Sequence Edits in a Nanobody Against UPF0102 Protein IPV69_10020

The starting design is a nanobody modelled against the bacterial UPF0102 protein IPV69_10020.

Target sequence: MSWIRNLFTPGTPTDAMGDRGENLAARHLRDNGYKIISRNFRCDAGEIDIIARDGTTIVFVEVKTRSYDDPTPEEQVNAAKQHKLTKAGKIYLSRYGIPQPPARFDIVAIVWPQGRDPIIRHTPHAFQATF

Starting nanobody: QVQLVESGGGMVQPGGSLRLSCAASGFTFSNWYMSWVRRAPGKGPEWVSDIEDDGSEIWYADSVKGRFTISRDNAKNTLYLQMNSLKPEDTALYYCARLSFGLTTIRIHWGQGTQVTVSS

In silico complex, binder last:
């Protein structure tokens, strides 16, 4: 069933582009000295795409991949998503004792027009936690 | 430039249903997440629901979960809100909104709104 296997290779529809975007984000973070702790963390409150460490700081990363840049992917991370990420981040941090490590929320935006090289933008401290 | 025109409001009894529509023009509707927001008499704006640009993710305020359904038709540049099991508390002017979150700013475009009145 070779054509079935091709349906799951890079370059297929929007879901595949999102998966490739997350892989690019992870590589970008590693290349910039971050340590990847977890990918696709899930809990009752939501999901976090990438959890990384920047020194002693825990970094919760939302990856947003689009083929366009108007609007920018960054400006489309809405308040409801920020709130869900905050809740999920709080659940993740509960595994630590007191004091908890410092933490922040970053966005990695990937603009990937069809047939062109991706543009990666990393925004540290992209939004404030809503604890 | 950006135009959002809501329709489908009206008077309805408690337990009734209405379907709101929002016609969008002046921007690439299919690239934007869209929102419904409502303003009850004498109150400030209350967020109701968001939908992603491709419809893949949807959010509701707790007060409307299970009763309201947001949807979109990107081919027709139209946003919808199906409102079921309406309560007097749902009485409000309902707006279609396009929001964007900058680092220091939130930019909002609204329509004129459509009135929903739920009365016994």
């Amino acid at each position: 069933m070779s054509w079935i296997r091709n349906l799951f290779t890079p370059g297929t529809p929007t879901d595949a582009m999102g998966d490739r975007g997350e892989n690019l984000a992870a590589r970008h973070l590693r290349d910039n000295g971050y340590k990847i702790i977890s990918r696709n963390f899930r809990c009752d409150a939501g999901e976090i795409d990438i959890i990384a460490r920047d020194g002693t700081t825990i970094v919760f990363v939302e990856v947003k991949t689009r083929s366009y840049d108007d609007p920018t992917p960054e400006e489309q991370v809405n308040a409801a998503k920020q709130h869900k990420l905050t809740k999920a981040g709080k659940i993740y941090l509960s595994r630590y004792g007191i004091p908890q490590p410092p933490a922040r929320f970053d966005i990695v935006a990937i603009v990937w027009p069809q047939g062109r090289d991706p543009i990666i933008r990393h925004t540290p401290h992209a939004f404030q936690a809503t604890f | 430039q950006v135009q959002l025109v809501e329709s489908g409001g009206g008077m309805v009894q408690p337990g009734g249903s209405l379907r709101l529509s929002c016609a969008a023009s002046g921007f690439t509707f299919s690239n934007w997440y869209m929102s419904w927001v409502r303003r009850a008499p004498g109150k400030g704006p209350e967020w109701v629901s968001d939908i992603e640009d491709d419809g893949s993710e949807i959010w509701y305020a707790d007060s409307v979960k299970g009763r309201f359904t947001i949807s979109r038709d990107n081919a027709k540049n139209t946003l919808y809100l199906q409102m079921n099991s309406l309560k007097p508390e749902d009485t409000a002017l309902y707006y279609c909104a396009r929001l964007s979150f900058g680092l220091t700013t939130i930019r909002i475009h609204w329509g004129q709104g459509t009135q929903v009145t739920v009365s016994s």

Numbering is sequential along each chain and follows no antibody scheme. The binder's CDR1 loop lies along target Y68, D70, P71, Q76 and N78. CDR2 sets acidic side chains against target K64, R66 and K81, while CDR3 meets target E75, N78 and A79. All structures and effects on binding described here come from computation, and none from experiment. Each mutant is made from, and compared with, the parent sequence, meaning the best design up to that point.

Binder Y33 rests against target Q76 and N78, and binder S100 against target E75. What do Y33H and S100Y do?

Result: The pair is predicted to be strongly deleterious, and no reliable binding pose emerges. A smaller, more polar ring at 33 may pack poorly, or tyrosine at 100 may crowd the interface.

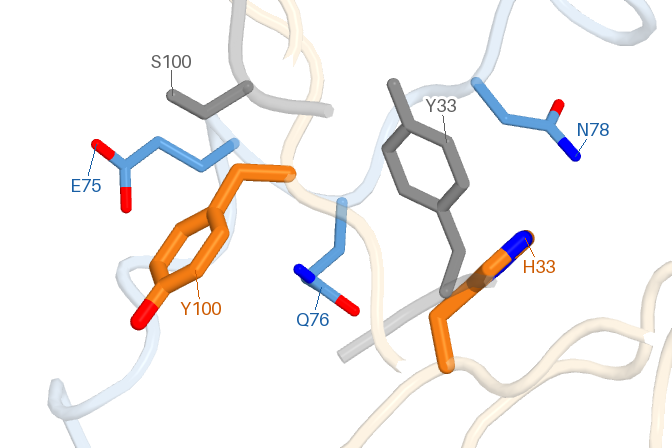
Y33H and S100Y near target E75, Q76 and N78, with old side chains gray, new ones orange and target residues blue. Only one of the repeated predictions is pictured each time, with dashes for its possible hydrogen bonds; the text follows the consensus of the predictions, so the two can differ.

Binder L99 grazes target Q76, while binder F101 covers target N78 and A79 and shares a backbone hydrogen bond with E75. How do L99I and F101Y fare?

Result: The modelled interaction gets stronger, and this mutant becomes the parent sequence. Y101 keeps the old contacts and adds a hydrogen bond to the backbone of target A79. I99 brushes target E75 and Q76, and binder W32 now reaches Q76 too. Either the added bond or a snugger fit around the branched isoleucine could be responsible.

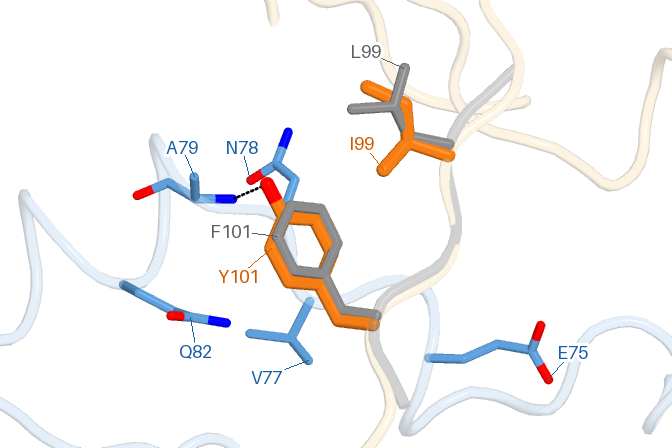
F101Y and L99I beside target E75, N78 and A79.

Binder D53 forms a salt bridge with target R66 and a hydrogen bond with Y68, whereas binder L103 has no lasting contact. What follows from D53G with L103H?

Result: The predicted effect is negative. G53 loses both interactions, H103 only skims target T123, P124 and H125, and binder W32 leaves target Q76. The missing carboxylate is the likelier cause, though it is not tested alone.

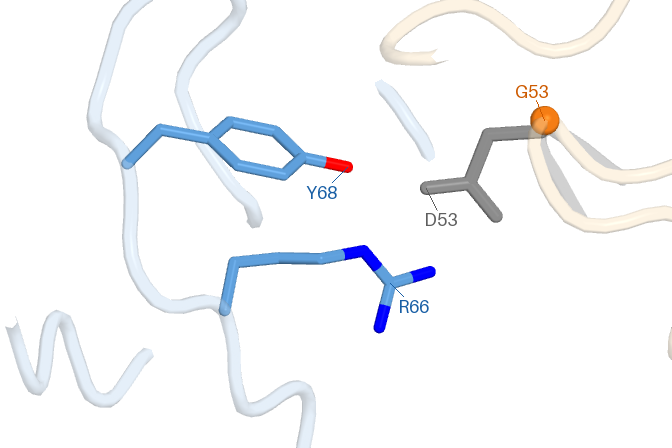
D53G beside target R66 and Y68.

Binder I99 lightly touches target E75 and Q76, and binder Y101 contacts target E75, N78 and A79. What happens with I99R and Y101K?

Result: This mutant scores far below the parent sequence and cannot be placed with confidence. Lysine probably replaces the flat ring poorly, and arginine may not fit at 99.

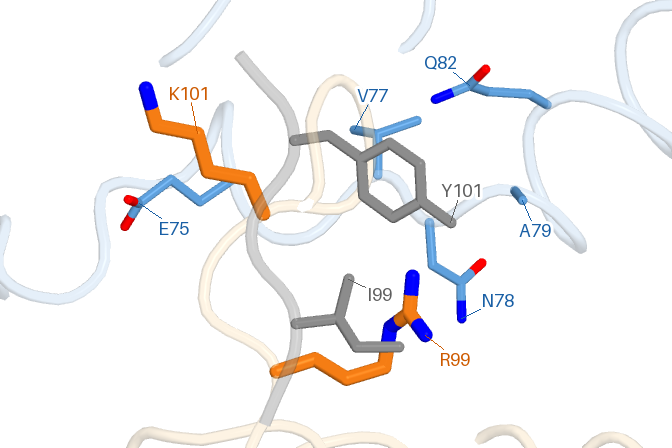
Y101K and I99R with target E75, N78 and A79.

Binder W32 lies against target P71 and Q76, binder S100 meets target E75, and binder L103 is free of the target. What is the effect of W32S, S100R and L103R?

Result: They are predicted to destabilize the complex greatly. The pose is uncertain, but removing the broad indole ring plausibly costs packing.

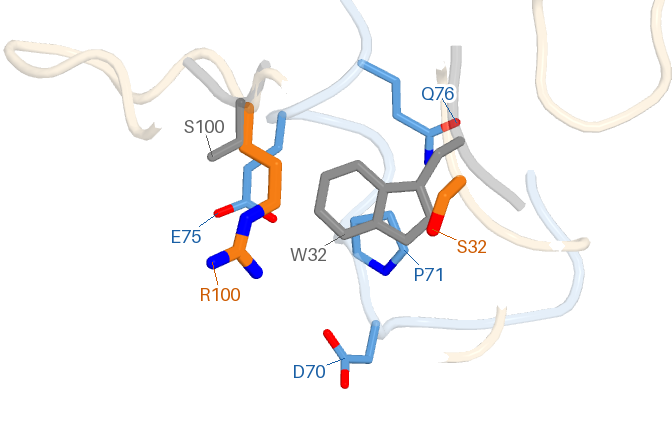
S100R and W32S near target P71, E75 and Q76.

Binder N31 hydrogen-bonds to target Y68 and D70, binder D53 holds target R66 and Y68, and binder S100 touches target E75. How does a mutant with N31S, D53L and S100K compare?

Result: The modelled interaction gets much weaker, with no dependable pose. Leucine cannot pair with arginine and serine has less reach than asparagine, so the polar network around target Y68 may unravel.

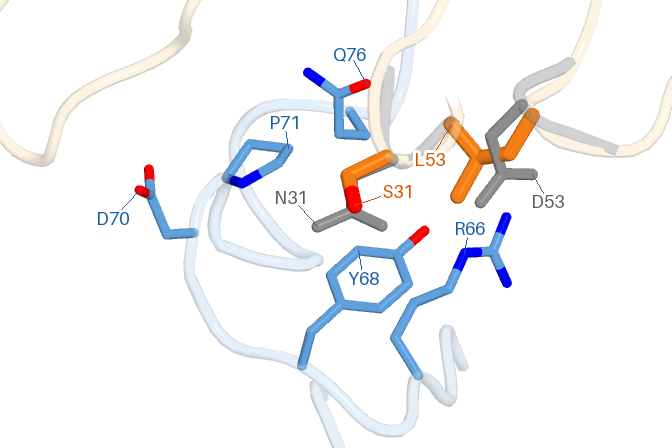
N31S and D53L, laid onto the parent's pose, near target R66, Y68 and D70.

Binder W32 covers target P71 and Q76, binder D53 pairs with target R66, and binder Y101 bonds to target A79. What comes of W32S, D53S and Y101F?

Result: The predicted effect is strongly negative, and the binding geometry is unresolved. Since phenylalanine keeps the ring, the two serines are the likelier causes.

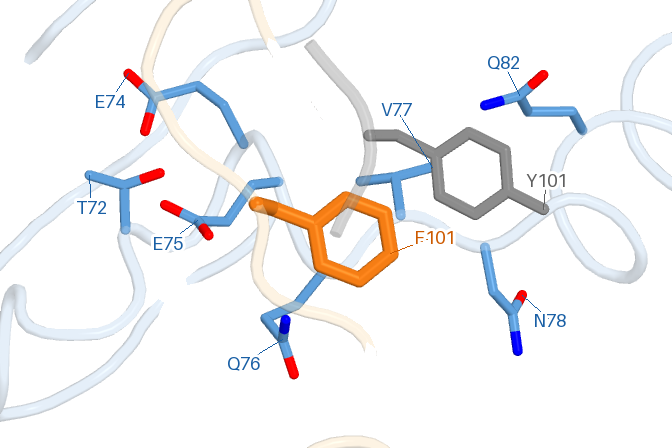
Y101F, laid onto the parent's pose, among target E75, Q76, V77 and N78.

Binder D50 hydrogen-bonds to target N78, and binder S100 sits against target E75. What about D50G with S100K?

Result: The pair is predicted to be about neutral and is not carried forward. G50 loses the bond, while K100 still contacts target E75. Binder Y101 gains packing with target V77, and binder Y33 loses it with target Q76. Both edits may be tolerated, or their effects may cancel.

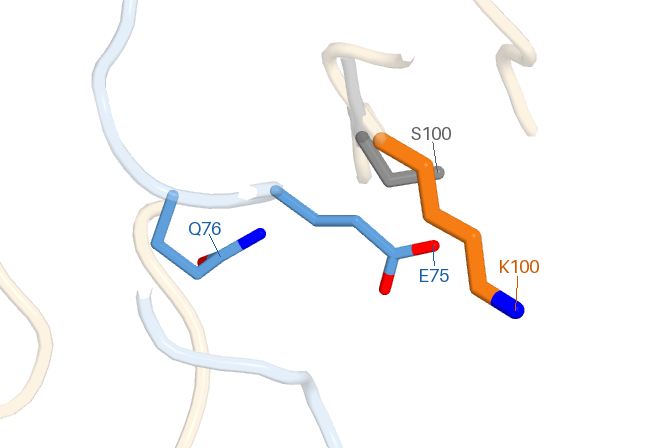
S100K next to target E75 and Q76.

Binder E52 forms salt bridges with target K64 and R66, and binder W59 spreads over target N78, A80, K81 and K84. What do E52Y and W59Q do?

Result: They are predicted to be highly deleterious, leaving no trustworthy pose. Losing a complementary charge and a large aromatic surface together is a plausible reason.

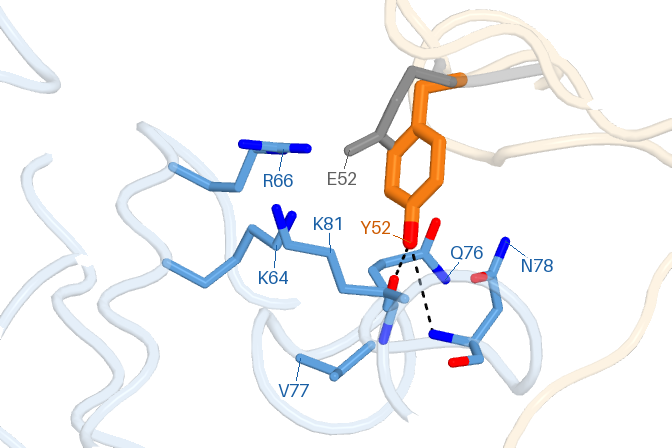
E52Y near target K64, R66 and Q76.

Binder S100 touches target E75, binder Y101 covers target N78 and A79, and binder L103 lacks a steady partner. How do S100F, Y101L and L103V fare?

Result: The mutant scores far below the parent sequence, and its placement is unclear. A rigid ring may be awkward at 100, and leucine may lack the flat face that suits 101.

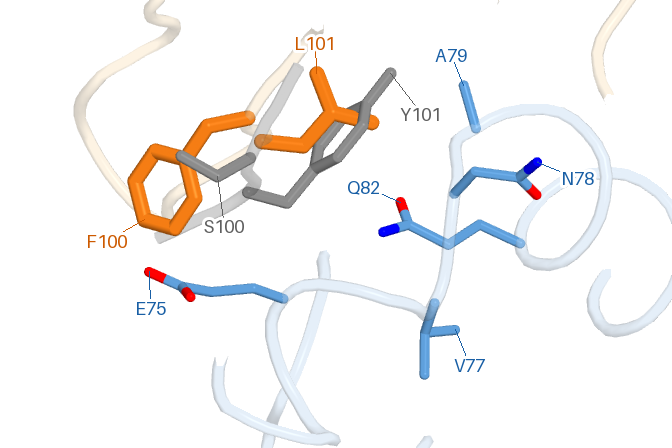
Y101L and S100F beside target E75, N78 and A79.

Binder D50 bonds to target N78, binder D53 to target R66 and Y68, and binder I99 brushes target E75 and Q76. What follows from D50N, D53L and I99Q?

Result: These edits are predicted to destabilize the complex severely. No clear pose is found, but removing two negative charges probably weakens the attraction to the target's basic patch.

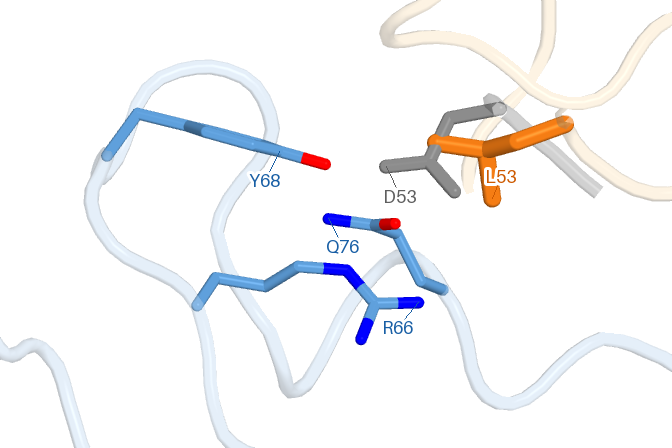
D53L with target R66, Y68 and Q76.

Binder W32 rests on target P71 and Q76, and binder E57 forms a salt bridge with target K81. What happens with W32S and E57Y?

Result: The modelled interaction gets far weaker, without a settled pose. Lost ring packing, the lost ion pair or both could explain it.

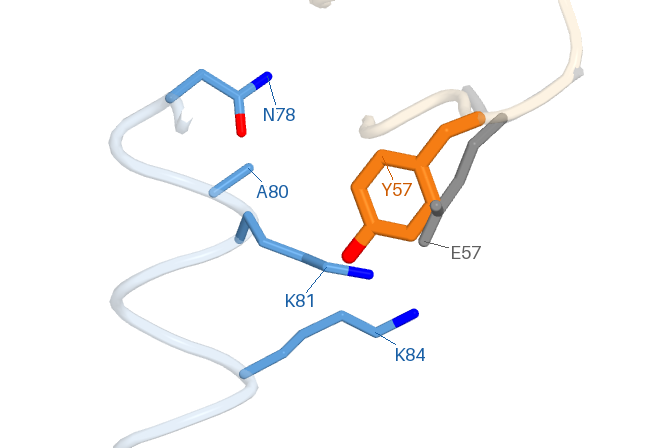
E57Y, laid onto the parent's pose, near target A80, K81 and K84.

Binder E52 bridges target K64 and R66, and binder W59 contacts target N78, A80, K81 and K84. What is the effect of E52Q and W59Y?

Result: This mutant scores below the parent sequence. Q52 trades its salt bridges for a hydrogen bond to the backbone of target Q76, and Y59 keeps every contact except N78. Binder E57 picks up a salt bridge to target K64, while binder W32 loses target Q76. The new bonds apparently do not make up for the lost charge and packing.

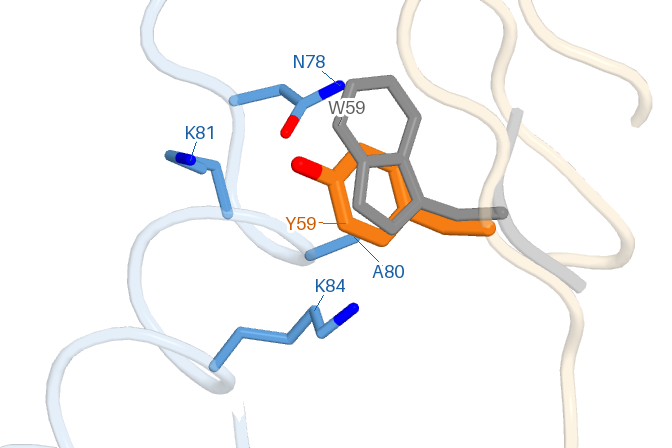
W59Y against target N78, A80, K81 and K84.

Binder W32 meets target P71 and Q76, binder E52 pairs with target K64 and R66, and binder Y101 bonds to target A79. How do W32S, E52D and Y101F compare?

Result: The predicted effect is large and negative, and the pose is unreliable. Aspartate keeps the charge but may fall short of its partners. Every mutant containing W32S has fared this way, which casts suspicion on that edit without isolating it.

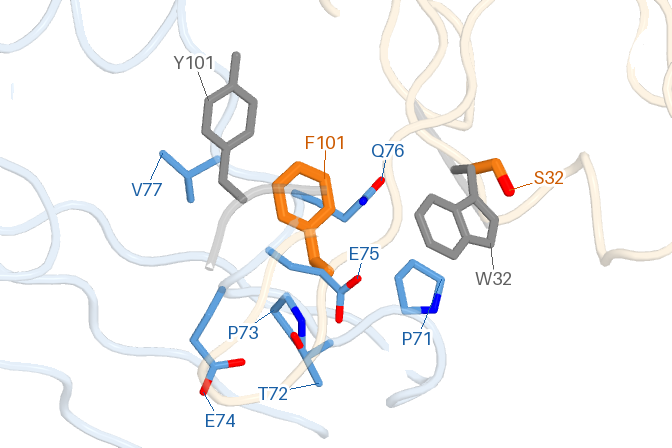
Y101F and W32S, laid onto the parent's pose, near target P71, E75 and Q76.

Binder N31 lies against target Y68 and hydrogen-bonds to both Y68 and D70, while binder L103 makes no regular contact. What do N31T and L103T do?

Result: They are predicted to be strongly deleterious, with no convincing pose. Short, branched threonine may miss the backbone of target D70, although an effect at 103 cannot be excluded.

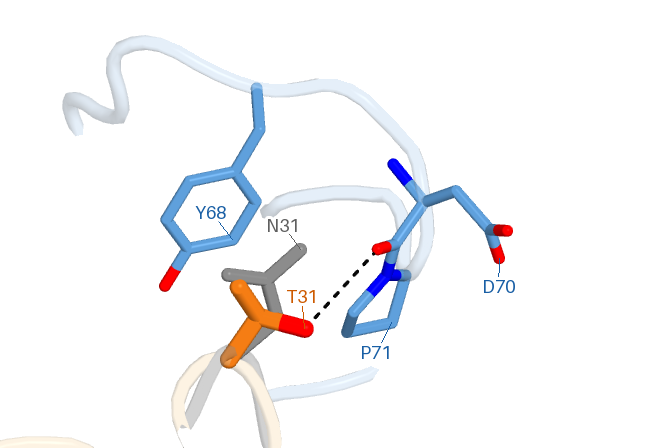
N31T beside target Y68, D70 and P71.

Binder Y33 lies on target Q76 and N78, binder D50 bonds to target N78, and binder I99 skims target E75 and Q76. What comes of Y33A, D50S and I99Q?

Result: The mutant scores far below the parent sequence and has no well-defined pose. Trimming two side chains that meet target N78 probably leaves a gap in the interface.

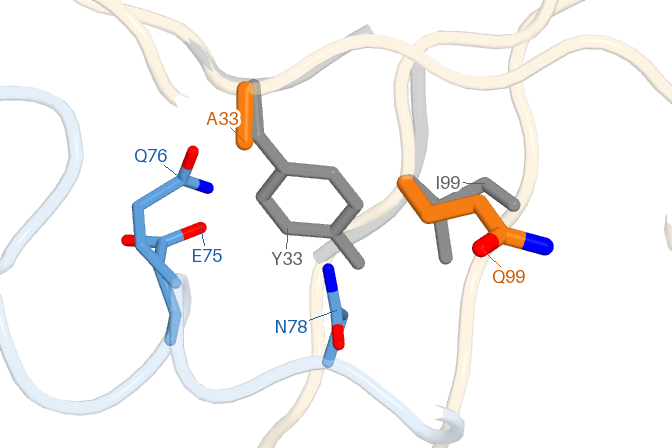
Y33A and I99Q near target E75, Q76 and N78.

Binder Y33 contacts target Q76 and N78, binder S100 touches target E75, and binder Y101 bonds to target A79. What happens with Y33F, S100K and Y101F?

Result: The combination is predicted to be beneficial and becomes the parent sequence. Both rings keep their packing and their own backbone bonds, though the bond to target A79 disappears. K100 lies against target E75, and binder I99 gains a backbone hydrogen bond to target Q76. That bond, or a positive charge near the glutamate, may help, but no single edit can take the credit.

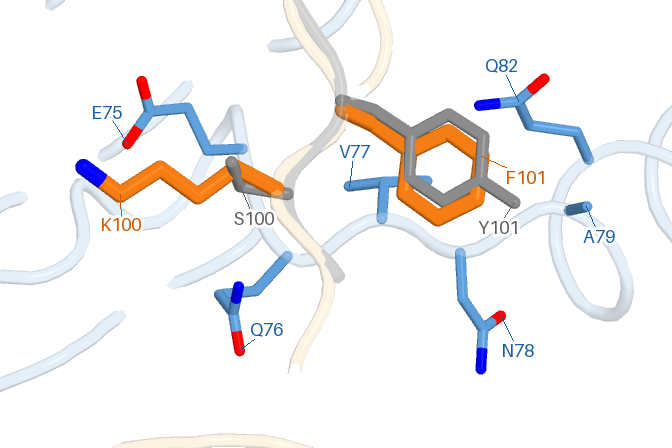
Y101F and S100K with target E75, Q76, N78 and A79.

This last mutant is the best overall and scores far above the start, with a predicted interface of moderate confidence. It carries Y33F, L99I and S100K, and position 101 is back to phenylalanine.

Final nanobody: QVQLVESGGGMVQPGGSLRLSCAASGFTFSNWFMSWVRRAPGKGPEWVSDIEDDGSEIWYADSVKGRFTISRDNAKNTLYLQMNSLKPEDTALYYCARIKFGLTTIRIHWGQGTQVTVSS

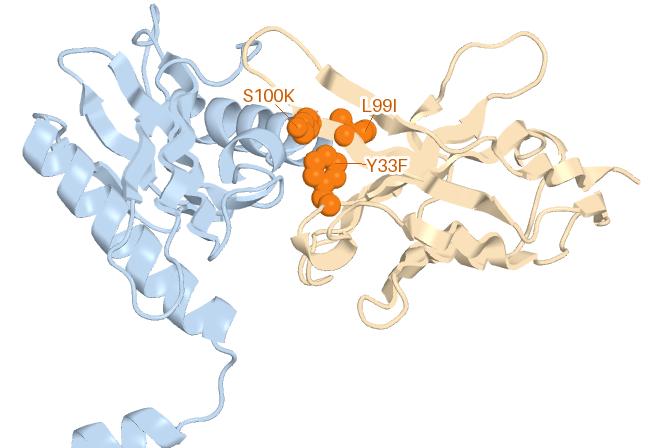
The final complex, with the target pale blue, the binder pale orange and the side chains changed by Y33F, L99I and S100K as orange spheres.

Because every mutant combines edits, preferences at single positions remain inferences. The predictions favor acidic side chains at binder 52, 53 and 57, facing target K64, R66 and K81, and asparagine at binder 31 beside target Y68 and D70. They also favor aromatic packing along the target from P71 to K84, with tryptophan at binder 32 and 59 and phenylalanine or tyrosine at 33 and 101, where the ring seems to matter more than the hydroxyl. Isoleucine at binder 99 and lysine at 100 suit the modelled surface around target E75 and Q76. The combinations to avoid, on these predictions, are those that remove the aromatic rings, neutralize the acids facing the basic patch, or place a ring at binder 100 or a long polar side chain at 99.